Student: An aspartate sits beside a tyrosine on a helix of our target, UPF0250 protein JO133_14505 from Pseudomonadota.

The target sequence is: MVEPESLIQYPIDFPIKIVGLNEEGFEAAITQVLRTHAPDFDLTSIQVRESRAGKYLSISATITARSRTQLDALYTELTRHPLVRVVL

The starting nanobody, numbered sequentially along its chain, is: EVQLVESGGRLVRTGGSLRLSCAASGRTSSIRQIGWFRQAPGKEREVVAAINWDNDDTWHADFVKGRFTISRDNAKNTVYLQMNSLKPEDTAVYYCAAQPAPALDSQFSYWGQGTQVTVSS

Predicted starting complex, target first:
């Protein structure tokens, strides 16, 4: 299925899920990245789940996305983070 | 713009193997991640595996770990899903999808048309 490119009408609540290695400090590091790029998001919205074998953590949050530039910067930092494996 | 075309889906027996292919074309340098997703009739679409376009780090969902493997051939802009030890519950339409840079209106914005995998008992 091919979807056309479209523009988001900002601001928008933007759900994001970050899956990475289950190592000490992962949640804190990802929370800090989220705070850097979306300082007004509700930190209490963060939900953390562990994978079946315990190898990965999945962090879910909803941020307020205010521009395409903001989202691009956020995704760039997340996808390049050494502990992150996929951003959903 | 990125175009994705899946192939390789077919009917196989329980315990069999398949390899799916996802050919990416267009502005492939703007891809951040490629994922394989699947959707059975009447069920929600679910992520199966993903690969990071920059460093080839991979991730697999718990329900397929050990049986399915995502991989990539940079020379051909092709992503594969090797599926082993197939079970009837793996029956679904399998999609590849790309997460672009910059972000668009969803996490994965470009989708292929899908390829049907049917696993008979």

What evidence do we have about this pair?

Tutor: All the structures and outcomes are computed predictions, with no binding measured.

Student: Tell me whether p.Pro102Gly with p.Ser106Pro, in the nanobody's CDR3, leaves binding better or worse.

Tutor: Better, by prediction, so this becomes the working design. Pro102 only grazes target Asp72, whereas Gly102 hydrogen-bonds to it through the backbone. Ser106 has no steady partner, while Pro106 rests against target Phe14, Leu71 and Tyr75, a plausible home for a nonpolar ring. Either replacement could supply the gain.

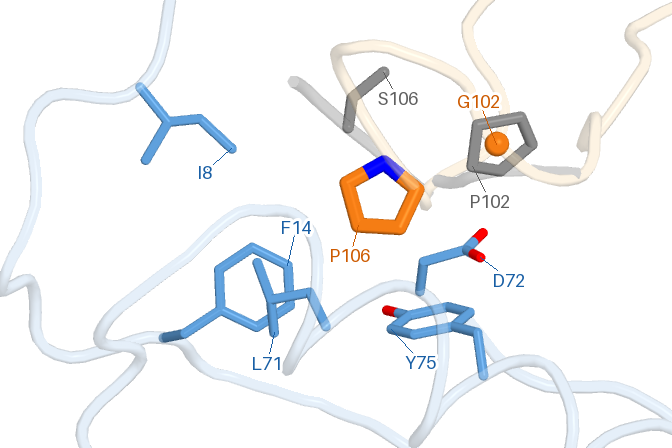
Replacements p.Ser106Pro and p.Pro102Gly, with the old binder overlaid on the new pose, show old side chains in gray, new in orange, and target Ile8, Phe14, Leu71, Asp72 and Tyr75 in blue. In every panel, a dashed line is a polar contact in that particular model; some don't hold up in repeat predictions, and the text doesn't count them.

Student: Does p.Gln107Val with p.Phe108Val improve recognition?

Tutor: No, predicted recognition worsens greatly. In CDR3, Gln107 lies against target Phe14, and Phe108 against target Val86 and Leu88. Valines may be too short to reach, but the mutant has no reliable pose to inspect.

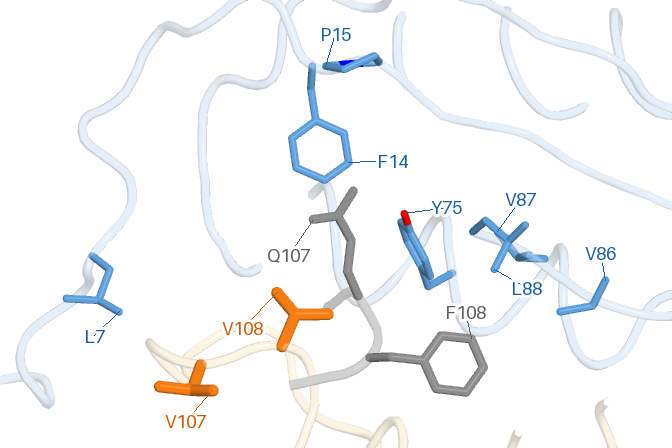
Replacements p.Gln107Val and p.Phe108Val are overlaid on the earlier pose beside target Leu7, Phe14, Pro15, Tyr75, Val86, Val87 and Leu88.

Student: True or false: the CDR1 mutant p.Arg32Tyr binds less tightly than the working design.

Tutor: True, predicted binding is far weaker. Arg32 forms a salt bridge with target Asp72, hydrogen-bonds to its backbone and to Thr76, and lies along Tyr75, Thr76 and Thr79. Tyrosine lacks the charge, which may matter, though the mutant cannot be placed confidently.

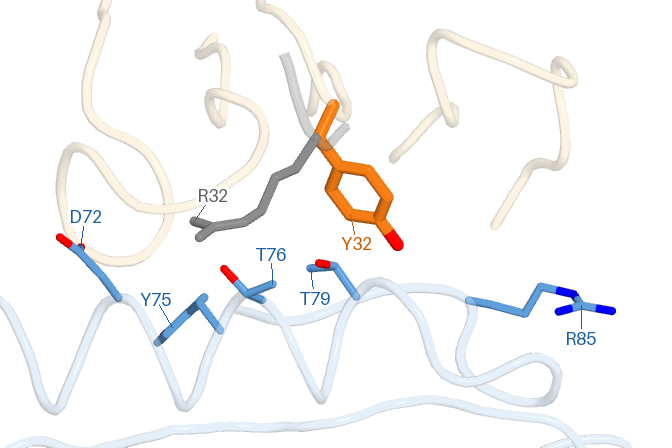
Replacement p.Arg32Tyr appears with target Asp72, Tyr75, Thr76, Thr79 and Arg85.

Student: Comment on whether p.Asn52Leu, in CDR2, favours or disfavours binding.

Tutor: It strongly disfavours predicted binding. Asn52 hydrogen-bonds to the backbone of target Thr79, which leucine's side chain cannot do. That explanation is tentative, since no dependable pose emerges.

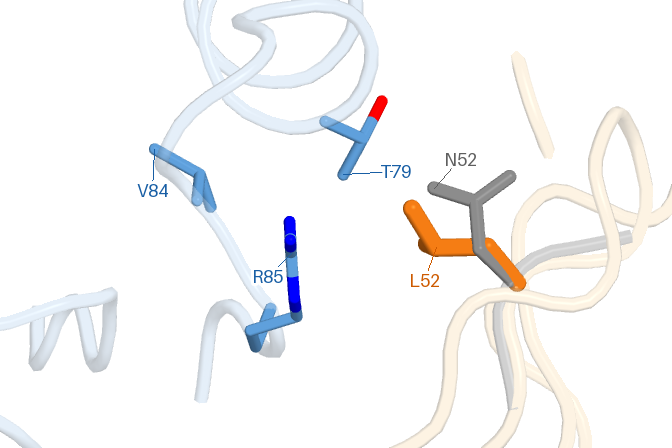
Replacement p.Asn52Leu is overlaid on the earlier pose beside target Thr79, Val84 and Arg85.

Student: Is binding better or worse with p.Asn55Arg?

Tutor: Better, as modelled, and it is kept. Asn55 in CDR2 makes no lasting contact, but arginine touches target Arg80 and hydrogen-bonds to the backbones of Thr79, Arg80, His81 and Val84. Its reach and multiple donors apparently outweigh the like charge of target Arg85 nearby.

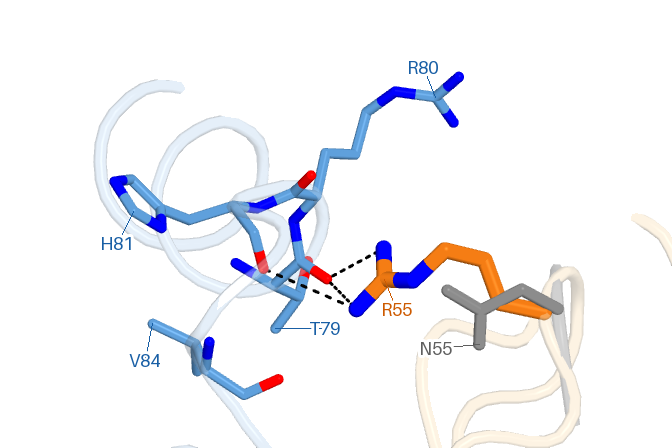
Replacement p.Asn55Arg appears with target Thr79, Arg80, His81 and Val84.

Student: Does p.Asp57Gly with p.Phe108Tyr improve recognition?

Tutor: No, predicted recognition is much poorer, with no trustworthy pose. Glycine removes CDR2's salt bridge to target Arg85, and tyrosine adds a hydroxyl to a ring facing nonpolar target Val86 and Leu88. Either could be costly.

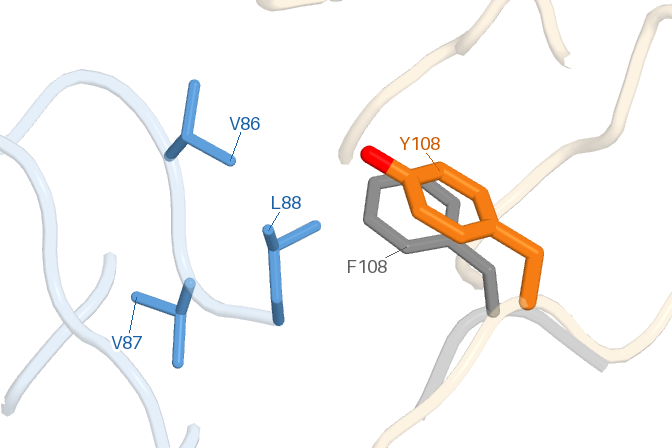
Replacement p.Phe108Tyr appears with target Val86, Val87 and Leu88.

Student: True or false: p.Gly102Arg weakens binding.

Tutor: False; computed binding is roughly equal, and glycine stays. The hydrogen bond to target Asp72 survives, presumably because it uses the binder's backbone.

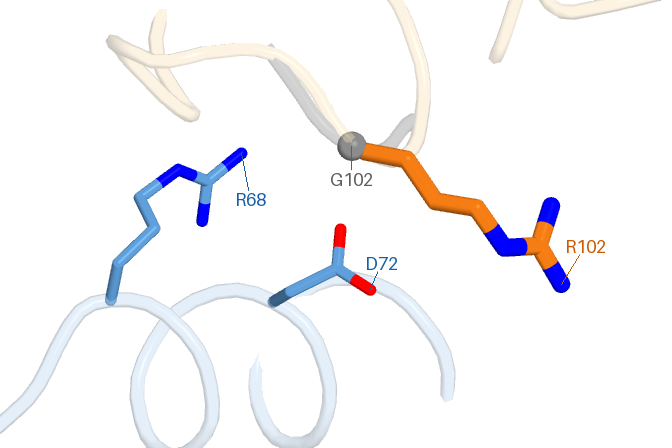
Replacement p.Gly102Arg appears with target Arg68 and Asp72.

Student: Does p.Asp56Gly favour or disfavour binding?

Tutor: It favours predicted binding and joins the working design. Neither residue at this CDR2 position steadily touches the target, so contacts don't explain the gain.

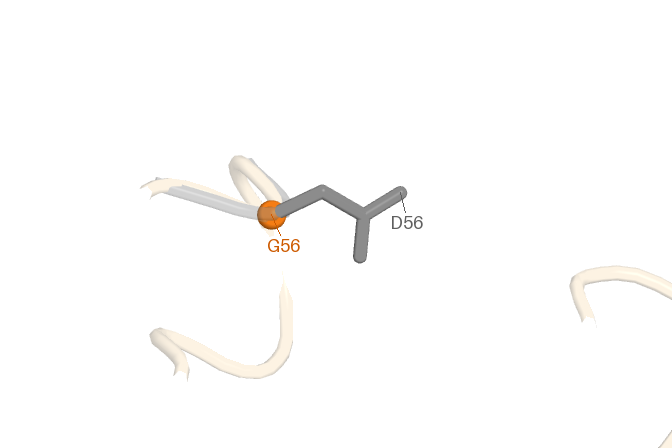
Replacement p.Asp56Gly appears with no target residue close enough to draw.

Student: Tell me whether p.Arg32Leu leaves binding better or worse.

Tutor: Worse, by prediction. Leucine still touches target Thr79 but loses Asp72, Tyr75 and Thr76. Nonpolar bulk seems a poor substitute for arginine's charged, hydrogen-bonding tip.

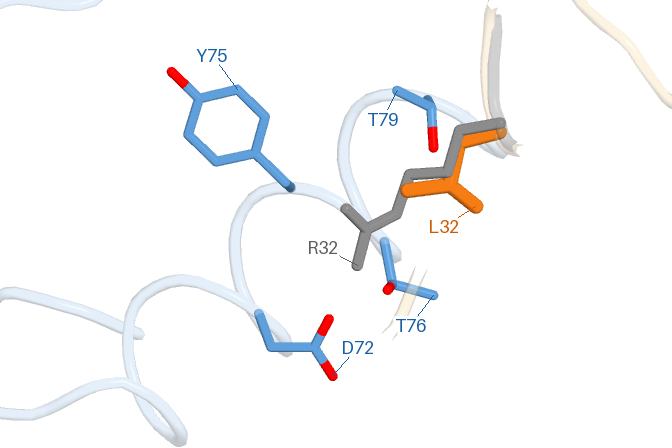
Replacement p.Arg32Leu appears with target Asp72, Tyr75, Thr76 and Thr79.

Student: Does p.Trp59Tyr, in CDR2, improve recognition?

Tutor: No; modelled recognition is about the same, so tryptophan stays. Both rings cover target Val19, Tyr56, Arg85 and Val86, suggesting either aromatic serves. Binder Phe37, His60 and Asp62 gain contacts with target Leu88, Tyr56 and Ala53 respectively, without evident benefit.

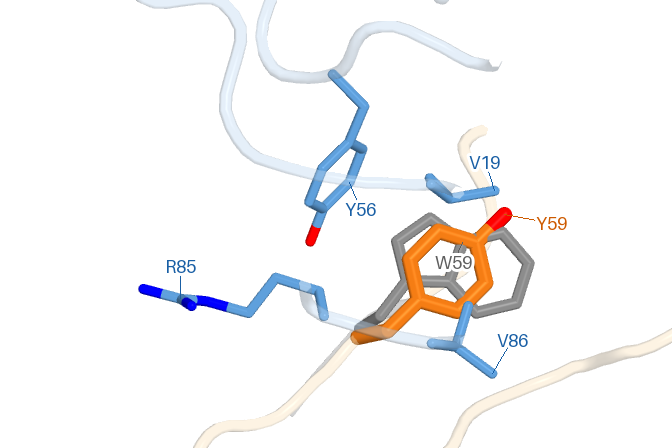
Replacement p.Trp59Tyr appears with target Val19, Tyr56, Arg85 and Val86.

Student: True or false: p.Trp59Val with p.Gln107Val weakens binding.

Tutor: True, predicted binding falls sharply, and the pose is uncertain. Small valines may sacrifice both that aromatic coverage and Gln107's contact with target Phe14. Neither replacement is tested alone.

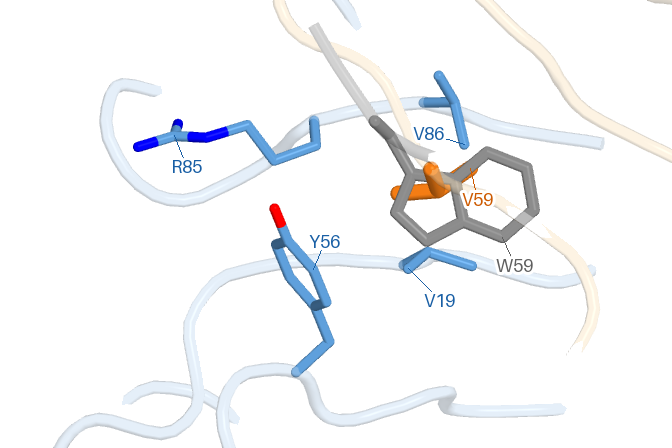
Replacement p.Trp59Val appears with target Val19, Tyr56, Arg85 and Val86.

Student: Comment on whether p.Arg32Met with p.Gly102Asn favours or disfavours binding.

Tutor: It heavily disfavours computed binding. Met32 rests on target Thr76 and Thr79 without arginine's polar bonds, Asn102 only brushes target Asp72, and binder Gln99 leaves target Tyr75. Loosening two holds on Asp72 together may explain the large drop.

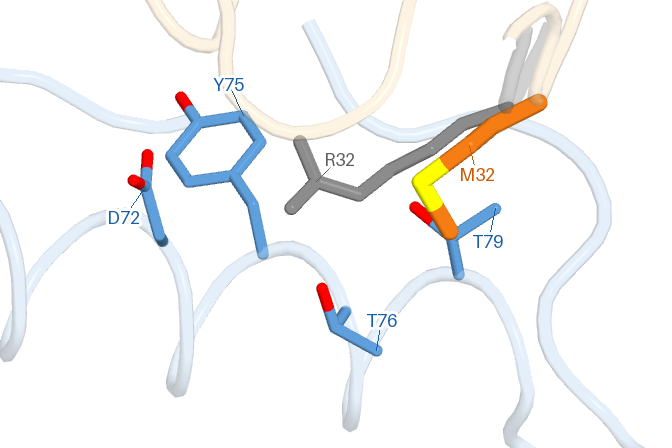
Replacement p.Arg32Met appears with target Asp72, Tyr75, Thr76 and Thr79.

Student: Is binding better or worse with p.Arg32Asn?

Tutor: Worse, as modelled. Short, neutral asparagine retains only target Thr79, so polarity alone seems insufficient. Binder Gln33 also shifts its packing from target Val86 to Val87, and binder Gln99 loses its hydrogen bond to Val87's backbone.

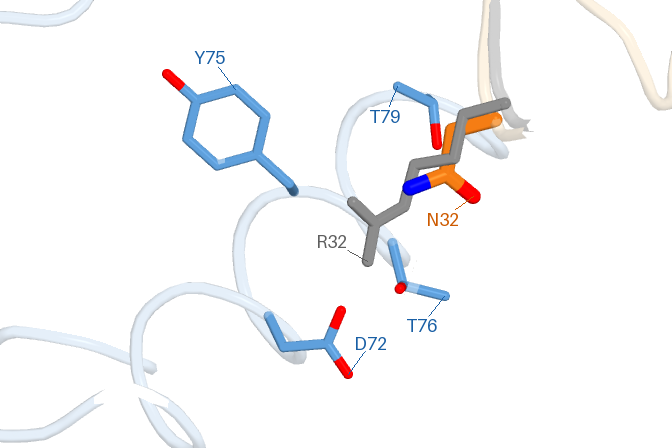
Replacement p.Arg32Asn appears with target Asp72, Tyr75, Thr76 and Thr79.

Student: Does p.Arg32Tyr improve recognition now that the working design carries Arg55 and Gly56?

Tutor: No, predicted recognition is again far worse. Tyrosine touches target Thr79 and bonds to Arg85's backbone, but abandons Asp72. The pose shifts: binder Gln33 and Asn52 lose target Thr79, and binder Ala50 loses target Val86. The ring may fit poorly where flexible arginine lies.

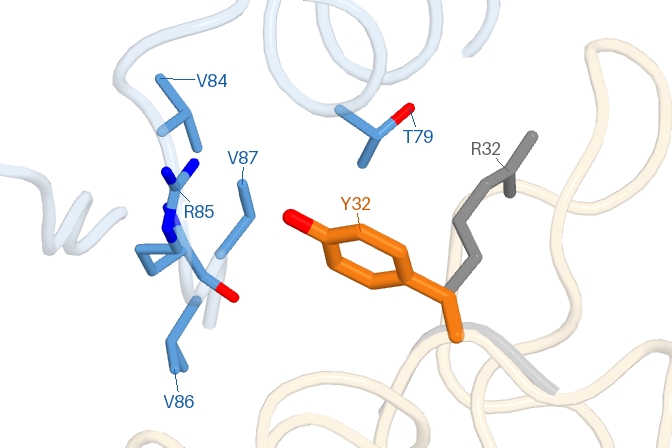
Replacement p.Arg32Tyr, with the old binder overlaid on the new pose, appears beside target Thr79, Val84, Arg85, Val86 and Val87.

Student: True or false: p.Leu104Pro with p.Gln107Arg weakens binding.

Tutor: False; predicted binding is tighter, and both are kept. Position 104 trades target Ser6 for Arg68, Arg107 preserves the contact with target Phe14, and binder Arg32 regains packing against target Thr76. Proline may stiffen CDR3 while arginine retains glutamine's reach, but their contributions cannot be separated.

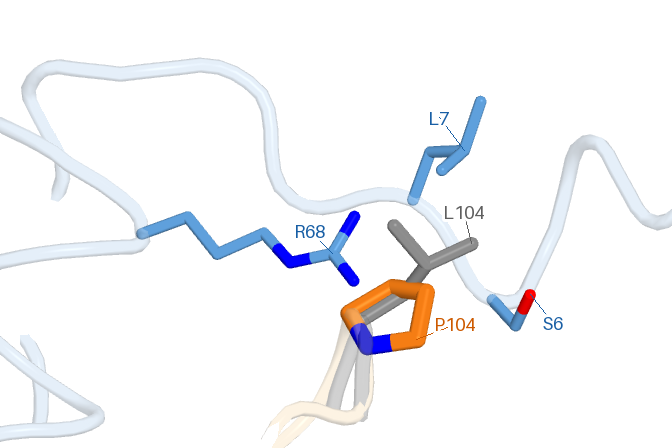
Replacement p.Leu104Pro appears with target Ser6, Leu7 and Arg68.

Student: Does p.Ala103Ile, in CDR3, favour or disfavour binding?

Tutor: It disfavours predicted binding, so alanine stays. Both residues merely skim target Arg68, and binder Pro104 gains contact with target Glu5, leaving the decline unexplained.

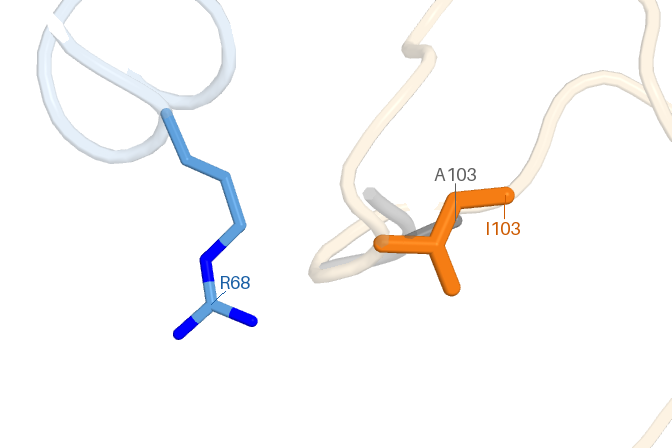
Replacement p.Ala103Ile appears with target Arg68.

Student: Which design ranks highest overall?

Tutor: The one carrying p.Asn55Arg, p.Asp56Gly, p.Pro102Gly, p.Leu104Pro, p.Ser106Pro and p.Gln107Arg. It is predicted to bind far better than the start, with a confidently modelled interface.

Its sequence is: EVQLVESGGRLVRTGGSLRLSCAASGRTSSIRQIGWFRQAPGKEREVVAAINWDRGDTWHADFVKGRFTISRDNAKNTVYLQMNSLKPEDTAVYYCAAQPAGAPDPRFSYWGQGTQVTVSS

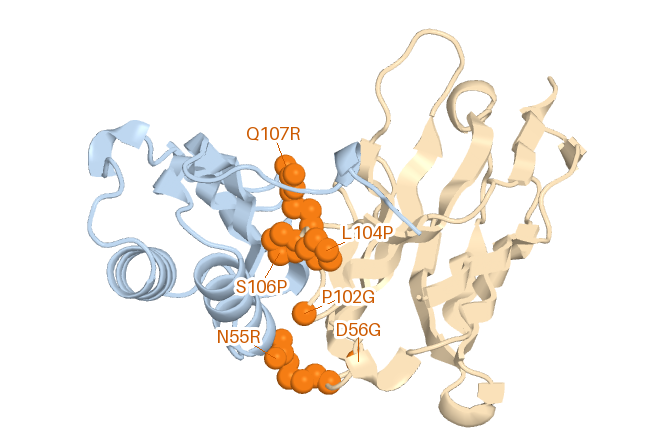
The whole final complex shows the target in pale blue, the binder in pale orange, and side chains differing from the start as orange spheres.

Student: What does this target want from a binder?

Tutor: Along the target's helix, the predictions favour binder Arg32 pairing with target Asp72, and hydrogen-bond donors Asn52 and Arg55 meeting the backbone around target Thr79. Over the strands, they favour tryptophan or tyrosine at binder position 59, and probably Asp57 opposite target Arg85 and Phe108 against target Val86 and Leu88. Binder Gln33 and Gln99 bond to target Val87's backbone, though neither is varied.

In the binder's loops, they favour Gly56, glycine or arginine at 102 and, on evidence from paired replacements, prolines at 104 and 106 with a long side chain at 107. They argue against neutral replacements for Arg32, leucine at 52, isoleucine at 103, and valine at 107 combined with valine at 59 or 108.